# Reading a minibinder's interface with NfuA, mutant by mutant

Our starting design is a 94-residue helical minibinder against NfuA, an Fe-S cluster biogenesis protein from Actinomycetes. Its third helix lies across the target's helices, placing leucines and a phenylalanine on a largely hydrophobic patch. Arginines around them pair with acidic target residues, and helix 4 touches one edge.

Target sequence: MGEPAARARPVGASARRLEDAEATDRVERAESAGPADGVAERLDDVEVADLVGRVEAELSALESMPGATAARALDAVALLTRVYGEALARIVDRVAGDRAVAGELAADELVGHLLVLHGVHPEPLPQRVARALDRLRPLLGGGEARLEGVEGGIARVRLSGTHGCGTRPLEDAVRDAVLATAPELSRVDLRSGEPAFVPVEALLSRPSAAP

Starting binder: DERRFLRALDDDDDDDDLAREARRLYRRADRLERRFLAARRRAGRGRDGRRAYERAKLRLFLSGLRFSLAFRGSRSLRRARFYFAAHFLRPFLR

A model of the two together, with the target as the first chain:
């Protein structure tokens, strides 16, 4: 269901502006771009959050009901979720060769969450870790957390410029953030302080050709 | 983790209504996480165990998704959103 043809629809367009604090241009234009013949009505993030809340309420109601009918309804919802999960997996397969498109899908708040739910997130492990570390930047107080490498299921991360005090909570936050986005890792090795003499050790960790 | 979330709420903004809603959703997600972890332990116990696991997984996911979308545009809750996501989405990535 698209918007009516009127290009200046103050009532419809104004209902969506309450949530948009980040957008520099308040891009409501796509919803008001003219009539959409037979196209499903699009929902913005606030409207999706409201719909999710209604789904939660209905699931809670069903779970509080005794009897086989409510149990069947809950099972039907779970099965439908699996069908859409397979559809998402097939979409990811078709875009896997285009890193820009795959990145745009992963960056969308709704789509990205669904990709995580269904285990089909398209972003490679190093990119996921790098993005998670970038999100931590406000916590670092001018410092930096940098991925140095991933080998054998272990991510090596260096913290620098953190200025010394109270580092345990910061280290835990870094470790948690990396593992949250990259669960295939077995652990995260954190190194603190300024890297004065790391290059030799990094060279020694490569397979040796000498023997 | 709840302490990190609550501290982030206090540090990020003084909007009492927004922080109150975020706390409410965090407590809801915390209850759903406990339920999910219990169901995951039972997931290998045949069809009924797998069904309970899938239901609990969906419930925790919806709670996290709602939080993320509802506060997406709020810079005042940016750090709290991060701690919420890091805590409640990690179980789904395995």
């Amino acid at each position: 269901m698209g918007e009516p043809a009127a290009r200046a629809r103050p009532v419809g367009a104004s209902a969506r502006r309450l949530e948009d604090a980040e957008a520099t241009d308040r891009v409501e234009r796509a919803e008001s771009a003219g009539p959409a013949d037979g196209v499903a009505e699009r929902l913005d993030d606030v409207e999706v959050a409201d719909l999710v809340g209604r789904v939660e309420a209905e699931l809670s109601a069903l779970e509080s009901m005794p009897g086989a009918t409510a149990a069947r309804a809950l099972d039907a919802v779970a099965l439908l979720t699996r069908v859409y999960g397979e559809a998402l997996a097939r979409i990811v397969d078709r875009v896997a060769g285009d890193r820009a498109v795959a990145g745009e899908l992963a960056a969308d708040e709704l789509v990205g969450h669904l990709l995580v739910l269904h285990g089909v997130h398209p972003e490679p492990l190093p990119q996921r870790v790098a993005r998670a570390l970038d999100r931590l930047r406000p916590l670092l107080g001018g410092g930096e957390a940098r991925l140095e490498g991933v080998e054998g299921g272990i991510a090596r991360v260096r913290l620098s410029g953190t200025h010394g005090c109270g580092t345990r909570p910061l280290e835990d936050a870094v470790r948690d953030a990396v593992l949250a986005t990259a669960p295939e890792l077995s652990r995260v090795d954190l190194r603190s302080g300024e890297p004065a003499f790391v290059p030799v050790e990094a060279l020694l960790s490569r397979p040796s050709a000498a023997p | 983790d709840e302490r990190r979330f609550l501290r982030a709420l206090d540090d990020d903004d003084d909007d009492d209504d927004l922080a109150r809603e975020a706390r409410r959703l965090y407590r809801r997600a915390d209850r759903l996480e406990r339920r999910f972890l219990a169901a995951r332990r039972r997931a290998g116990r045949g069809r009924d165990g797998r069904r309970a696991y899938e239901r609990a997984k969906l419930r925790l996911f919806l709670s996290g998704l709602r939080f993320s979308l509802a506060f997406r545009g709020s810079r005042s809750l940016r750090r709290a959103r991060f701690y919420f996501a890091a805590h409640f989405l990690r179980p789904f990535l395995r």

Every structure and outcome here comes from computation, with no laboratory measurement behind it. Mutations are always in the binder, and each mutant is compared with the best design so far, called the template.

## Mutant 1

Q: Is the interaction with the target likely to be reinforced by F61M/R66Q/F71E/L89E?

A: No, it is predicted to be badly undermined. In the template, F61 rests on target H113, L114 and L117, R66 forms a salt bridge with target E56, and L89 touches target H113. F71 has no steady partner. The mutant cannot be placed reliably, so lost packing and charge pairing are only plausible causes.

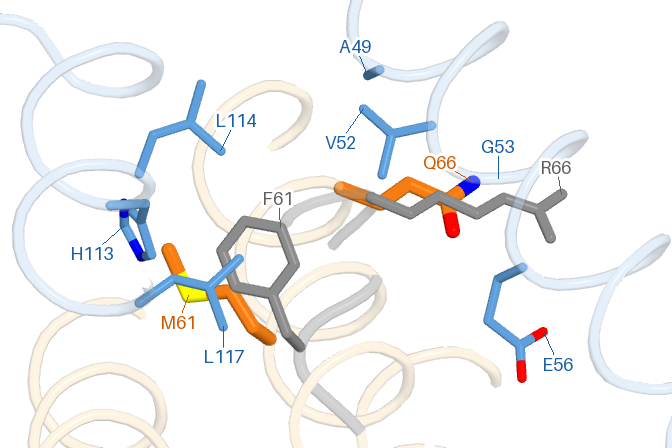
R66Q and F61M, with old side chains in gray, new ones in orange, and target residues including E56, H113 and L117 in blue. Only one of the repeated predictions is pictured each time, with dashes for its possible hydrogen bonds; the text counts only contacts that most of the models share.

## Mutant 2

Q: Is R51Q/R55F/R59Q/Y83S an improvement over the template?

A: No, the prediction is a large step backward. Three salt bridges disappear, from R51 and R55 to target D75 and from R59 to target E63. The glutamines make hydrogen bonds, F55 lies against target L59, E63 and L74, and S83 grazes target D176 in a shifted pose. Neutral contacts seem a poor substitute on this acidic surface.

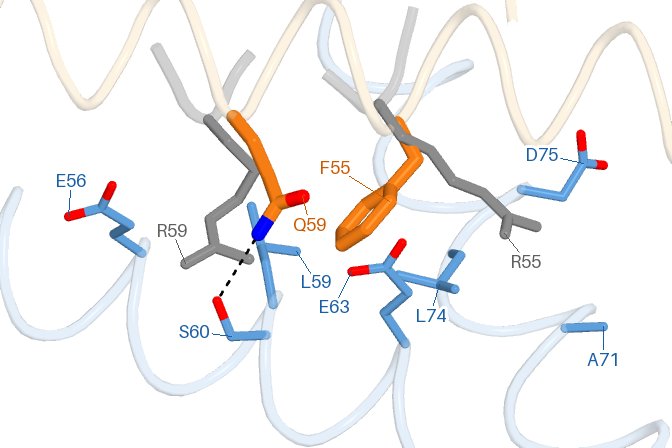
R55F and R59Q beside target S60, E63, L74 and D75.

## Mutant 3

Q: Does binding get worse or better with R66N/A70Y?

A: Much worse, the prediction says, and no trustworthy pose emerges. Asparagine lacks the reach and charge that let R66 cover target V52 and G53 while pairing with E56. Tyrosine may also crowd target A49, which A70 only brushes.

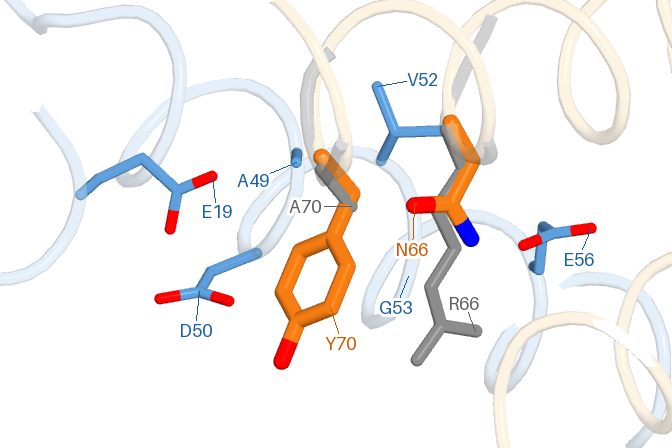
R66N and A70Y overlaid on the template's pose, near target A49, V52 and E56.

## Mutant 4

Q: Is A52E/G64S likely to reinforce the interaction?

A: Yes, it is predicted to be reinforced, and both mutations enter the template. G64 hardly reaches target H113, whereas the hydroxyl of S64 hydrogen-bonds to it. That is an appealing explanation, but A52E, which has no steady contact before or after, could contribute indirectly.

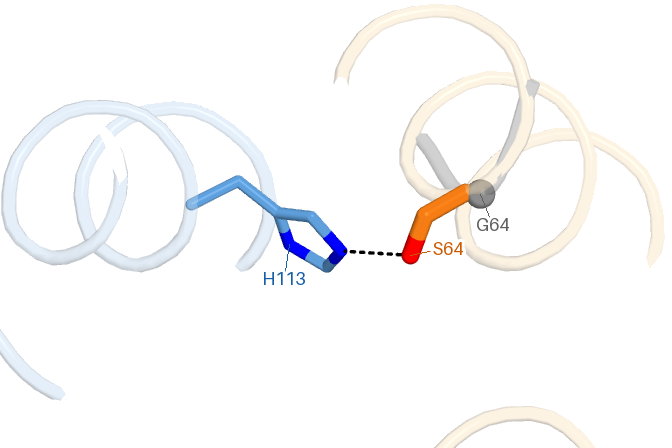
G64S beside target H113, with the old binder overlaid on the new pose.

## Mutant 5

Q: Does R35Q/L58Q/F92R/L93D improve on the template?

A: No, it is computed to be a major setback. Q35 loses the salt bridge to target E63, while R92 and D93 abandon the hydrophobic contacts with target V116. Q58 gains a hydrogen bond to target T81, but its amide may be ill suited to a spot bordered by target L59 and V77.

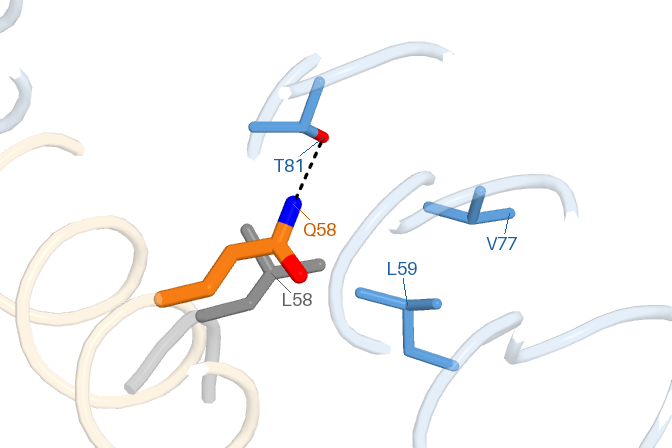
L58Q among target L59, V77 and T81.

## Mutant 6

Q: Is binding worse or better with R35M/K57M/R72M/R78P?

A: It is expected to be far worse. Four positive charges go, taking with them salt bridges to target E63, D45, E109 and D176, plus K57's hydrogen bond to the backbone of target L117. M72 still touches target D45 and E109 but cannot complement their charge. Proline could also disturb helix 4.

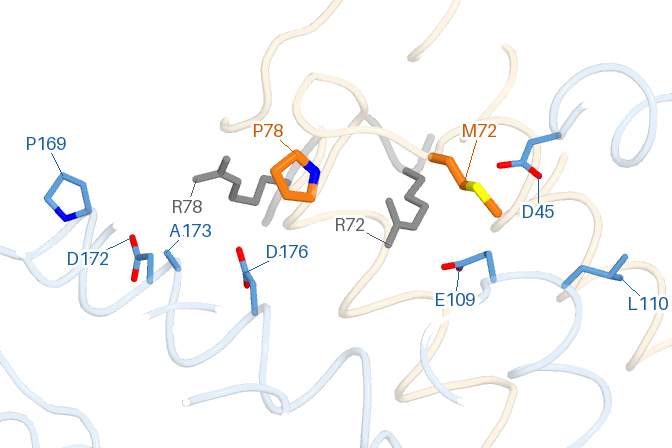
R72M and R78P with target D45, E109, D172 and D176.

## Mutant 7

Q: Is the interaction likely to be strengthened by R90H/F92T?

A: No, it is predicted to stay much as it is, so the template stands. H90 keeps the arginine's contact with target S186, while T92 loses the phenylalanine's contact with target V116. An aromatic ring at binder position 92 appears dispensable.

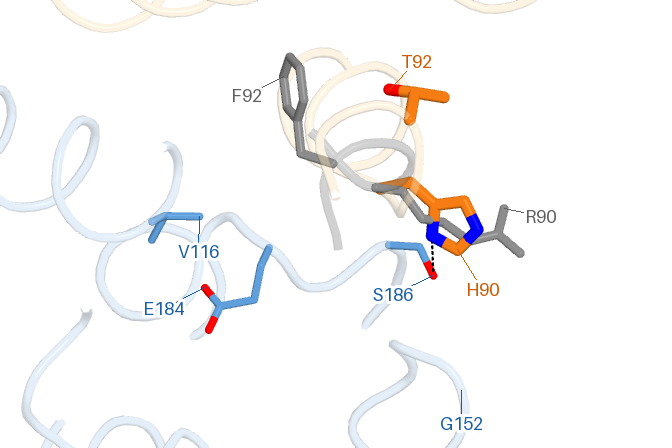
R90H and F92T near target V116 and S186.

## Mutant 8

Q: Is R51D/S68F/A70N/F82R an improvement for binding?

A: No, predicted binding falls sharply. D51 puts a negative charge beside target D75, probably turning attraction into repulsion. R82 loses the phenylalanine's packing against target L179, and the pose shifts. F68 adds a contact with target H113, while N70, like the alanine, only skims target A49.

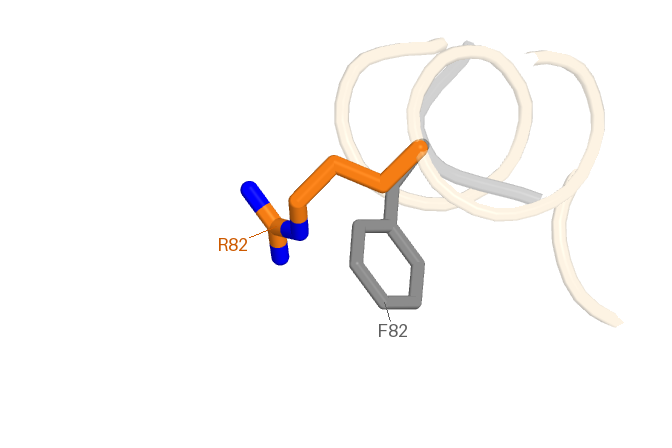
F82R with the old binder overlaid on the new pose and no target residue close enough to draw.

## Mutant 9

Q: Which way does binding go with F61L/S64A/R66W/L69Y?

A: Far downhill, by the computation. A64 cannot hydrogen-bond to target H113, W66 cannot form the salt bridge to target E56, and L61 slips from target H113 and L114 toward V116. Y69 gains a hydrogen bond to the backbone of target L110, but the binder shifts and its L62 leaves target V52 and E56. The new rings may be too bulky here.

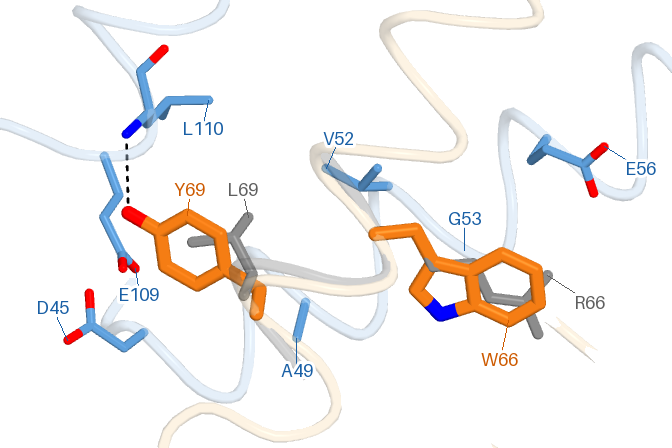
L69Y and R66W near target V52, E56 and L110, with the old binder overlaid on the new pose.

## Mutant 10

Q: Is L58T/R78K likely to reinforce the interaction?

A: No, it is predicted to weaken it. R78 lies along target D172 and D176, pairing with the latter, whereas K78 holds neither despite its charge. T58 touches the target as lightly as the leucine does, and binder R50 ends up near target R82, a possible repulsion. The cause remains open.

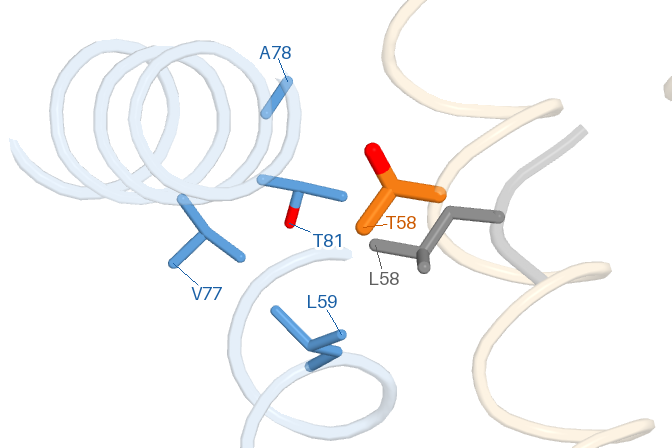
L58T beside target L59, V77, A78 and T81.

## Mutant 11

Q: Is F82V/F92I an improvement over the template?

A: Yes, a predicted improvement, and both mutations carry forward. Binder position 82 moves from target L179 to A177, while I92 keeps only a faint contact with target V116. In the shifted pose, binder R79, Y83 and L93 reach target L139, A173 and P183, respectively. Smaller hydrophobic side chains may let helix 4 settle more closely.

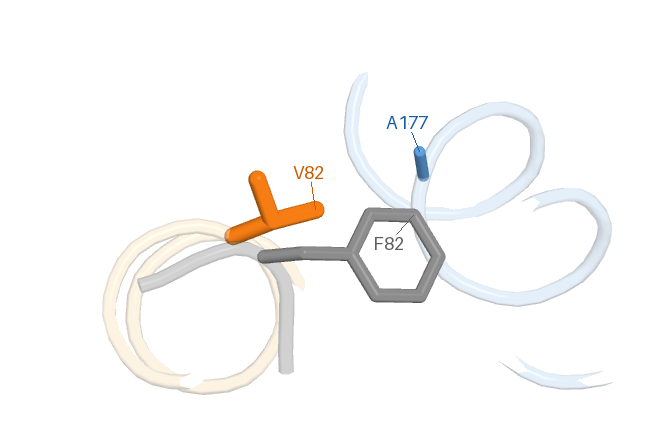
F82V beside target A177, with the old binder overlaid on the new pose.

## Mutant 12

Q: Does binding get worse or better with R4H/R72S/R75D/R78A?

A: Better, according to the prediction, making this the new template. H4 and S72 replace salt bridges with hydrogen bonds to the same target residues, D176 and D45. A78 gives up a contact with target P138, and binder position 75 remains without a steady partner. Binder L69, V82 and A85 gain packing on target L110, D176 and A180, suggesting that shorter side chains at the edge permit a snugger fit.

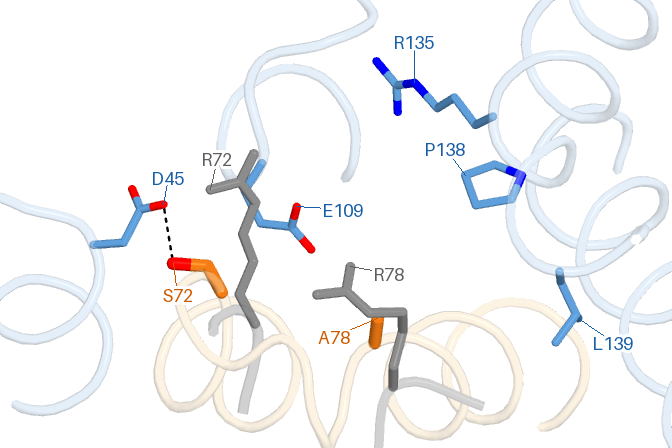
R72S and R78A with target D45, E109 and P138.

## Mutant 13

Q: Is the interaction likely to be reinforced by S68N/A85H?

A: No, it is computed to be about the same, and the template stays. N68 exchanges the serine's hydrogen bond to target E109 for contact with target H113. H85 also reaches that histidine while keeping target A180. Gains and losses may cancel.

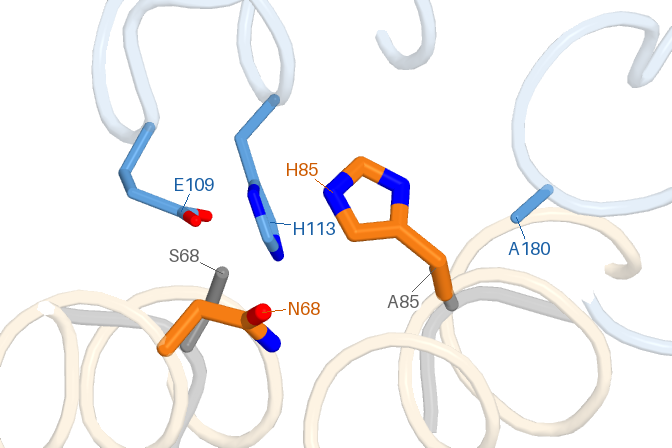
S68N and A85H around target E109, H113 and A180.

## Mutant 14

Q: Does R55Q/A86I improve on the template?

A: No, it is a predicted step backward. Q55 still touches target L74 but loses the salt bridge to D75. The larger I86 trades target L179 and A180 for L136, A173 and A177, while binder H4 and R7 lose their polar links to target D176 and D172. Either lost charge or added bulk could be responsible.

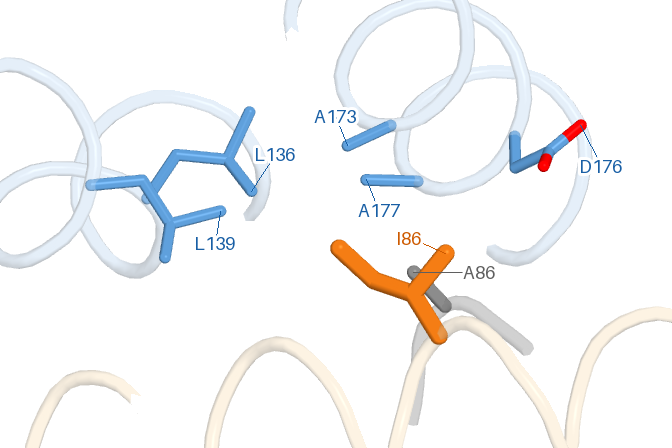
A86I among target L136, A173, D176 and A177, with the old binder overlaid on the new pose.

## Mutant 15

Q: Is binding worse or better with R35H/R90W?

A: It is expected to be worse. H35 loses the salt bridge to target E63. In this template, R90 hydrogen-bonds to the backbone of target P183, L185 and S186, whereas W90 merely leans on P183. Arginine offers several hydrogen bond donors, which suits an exposed loop. That network is absent from the template for mutant 7, perhaps explaining why R90H is tolerated there.

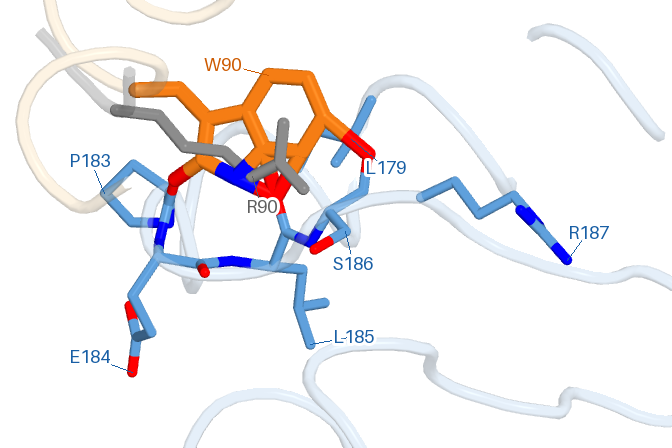
R90W beside target P183, E184, L185 and S186.

## Mutant 16

Q: Is A70R/L89E likely to strengthen the interaction?

A: No, the prediction is essentially unchanged, and neither mutation is kept. R70, like alanine, only grazes target V46 and A49. E89 loses target V116 but hydrogen-bonds to target H113, which also swaps binder S64 for S68 as a partner. The histidine seems to accept several polar arrangements.

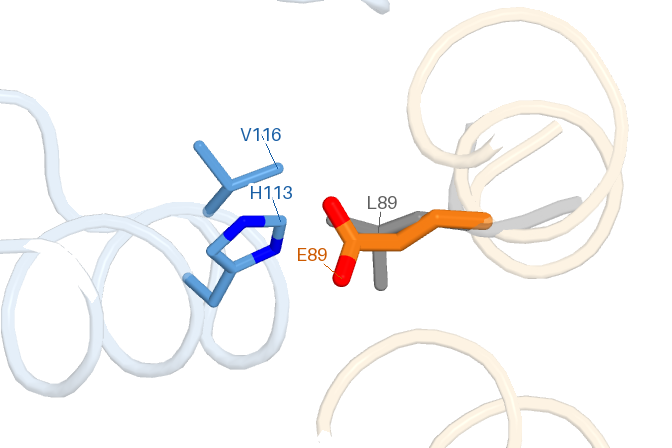
L89E beside target H113 and V116.

## Mutant 17

Q: Is A85H/L89E an improvement over the template?

A: No, it is predicted to be on par, so the template remains. H85 adds contact with target H113, and E89 hydrogen-bonds to it while trading target V116 for L117. Binder F61 loses its own contact with the histidine, possibly offsetting the gains. With L89E tolerated twice, it looks an unlikely sole cause of mutant 1's decline.

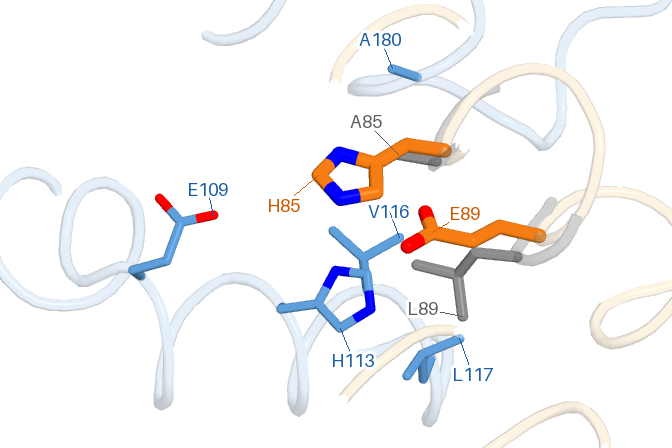
L89E and A85H near target H113, V116, L117 and A180.

## The resulting design

The best design is mutant 12, which carries R4H/A52E/G64S/R72S/R75D/R78A/F82V/F92I relative to the start. It is predicted to bind far better than the starting design, with a confidently modelled interface.

Final binder: DERHFLRALDDDDDDDDLAREARRLYRRADRLERRFLAARRRAGRGRDGRREYERAKLRLFLSSLRFSLAFSGSDSLARARVYFAAHFLRPILR

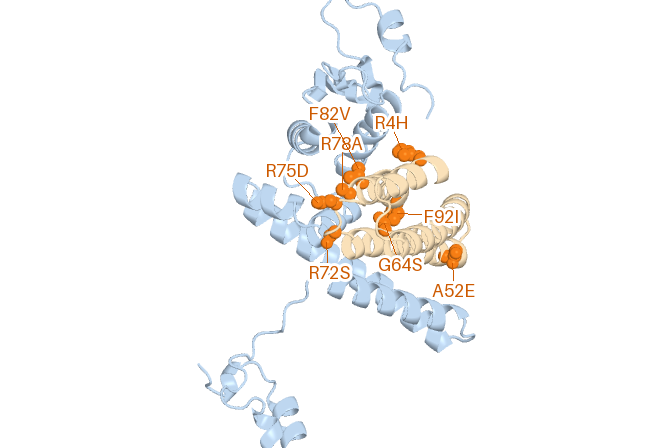
The whole final complex, with the target in pale blue, the binder in pale orange and side chains that differ from the start as orange spheres.

## What this target wants

The predictions favor a hydrophobic stripe on helix 3, with binder F61, L62, L65 and L69 covering the target surface around V52, L110, H113 and L117. Small polar side chains fit alongside it: binder S64, S68 and S72 hydrogen-bond to target H113, E109 and D45.

They also favor arginines facing the acidic rim: binder R66 for target E56, R35 and R59 for target E63, and R51 and R55 for target D75. Every mutant that replaces one of these fares worse, though always in company with other mutations. Arginines at binder positions 4, 72, 75 and 78 appear dispensable once helix 4 has shifted.

On helix 4, the favored arrangement places compact V82 and A86 against the target helix spanning D176 to A180, with R90 reaching the adjoining loop's backbone and L93 covering target V116 and P183. Binder positions 85, 89 and 92 seem more forgiving.

The predictions argue against neutralizing the rim arginines or placing an acid opposite target D75. More tentatively, they discourage polar replacements for binder L58 and extra bulk at binder positions 66, 69 and 86.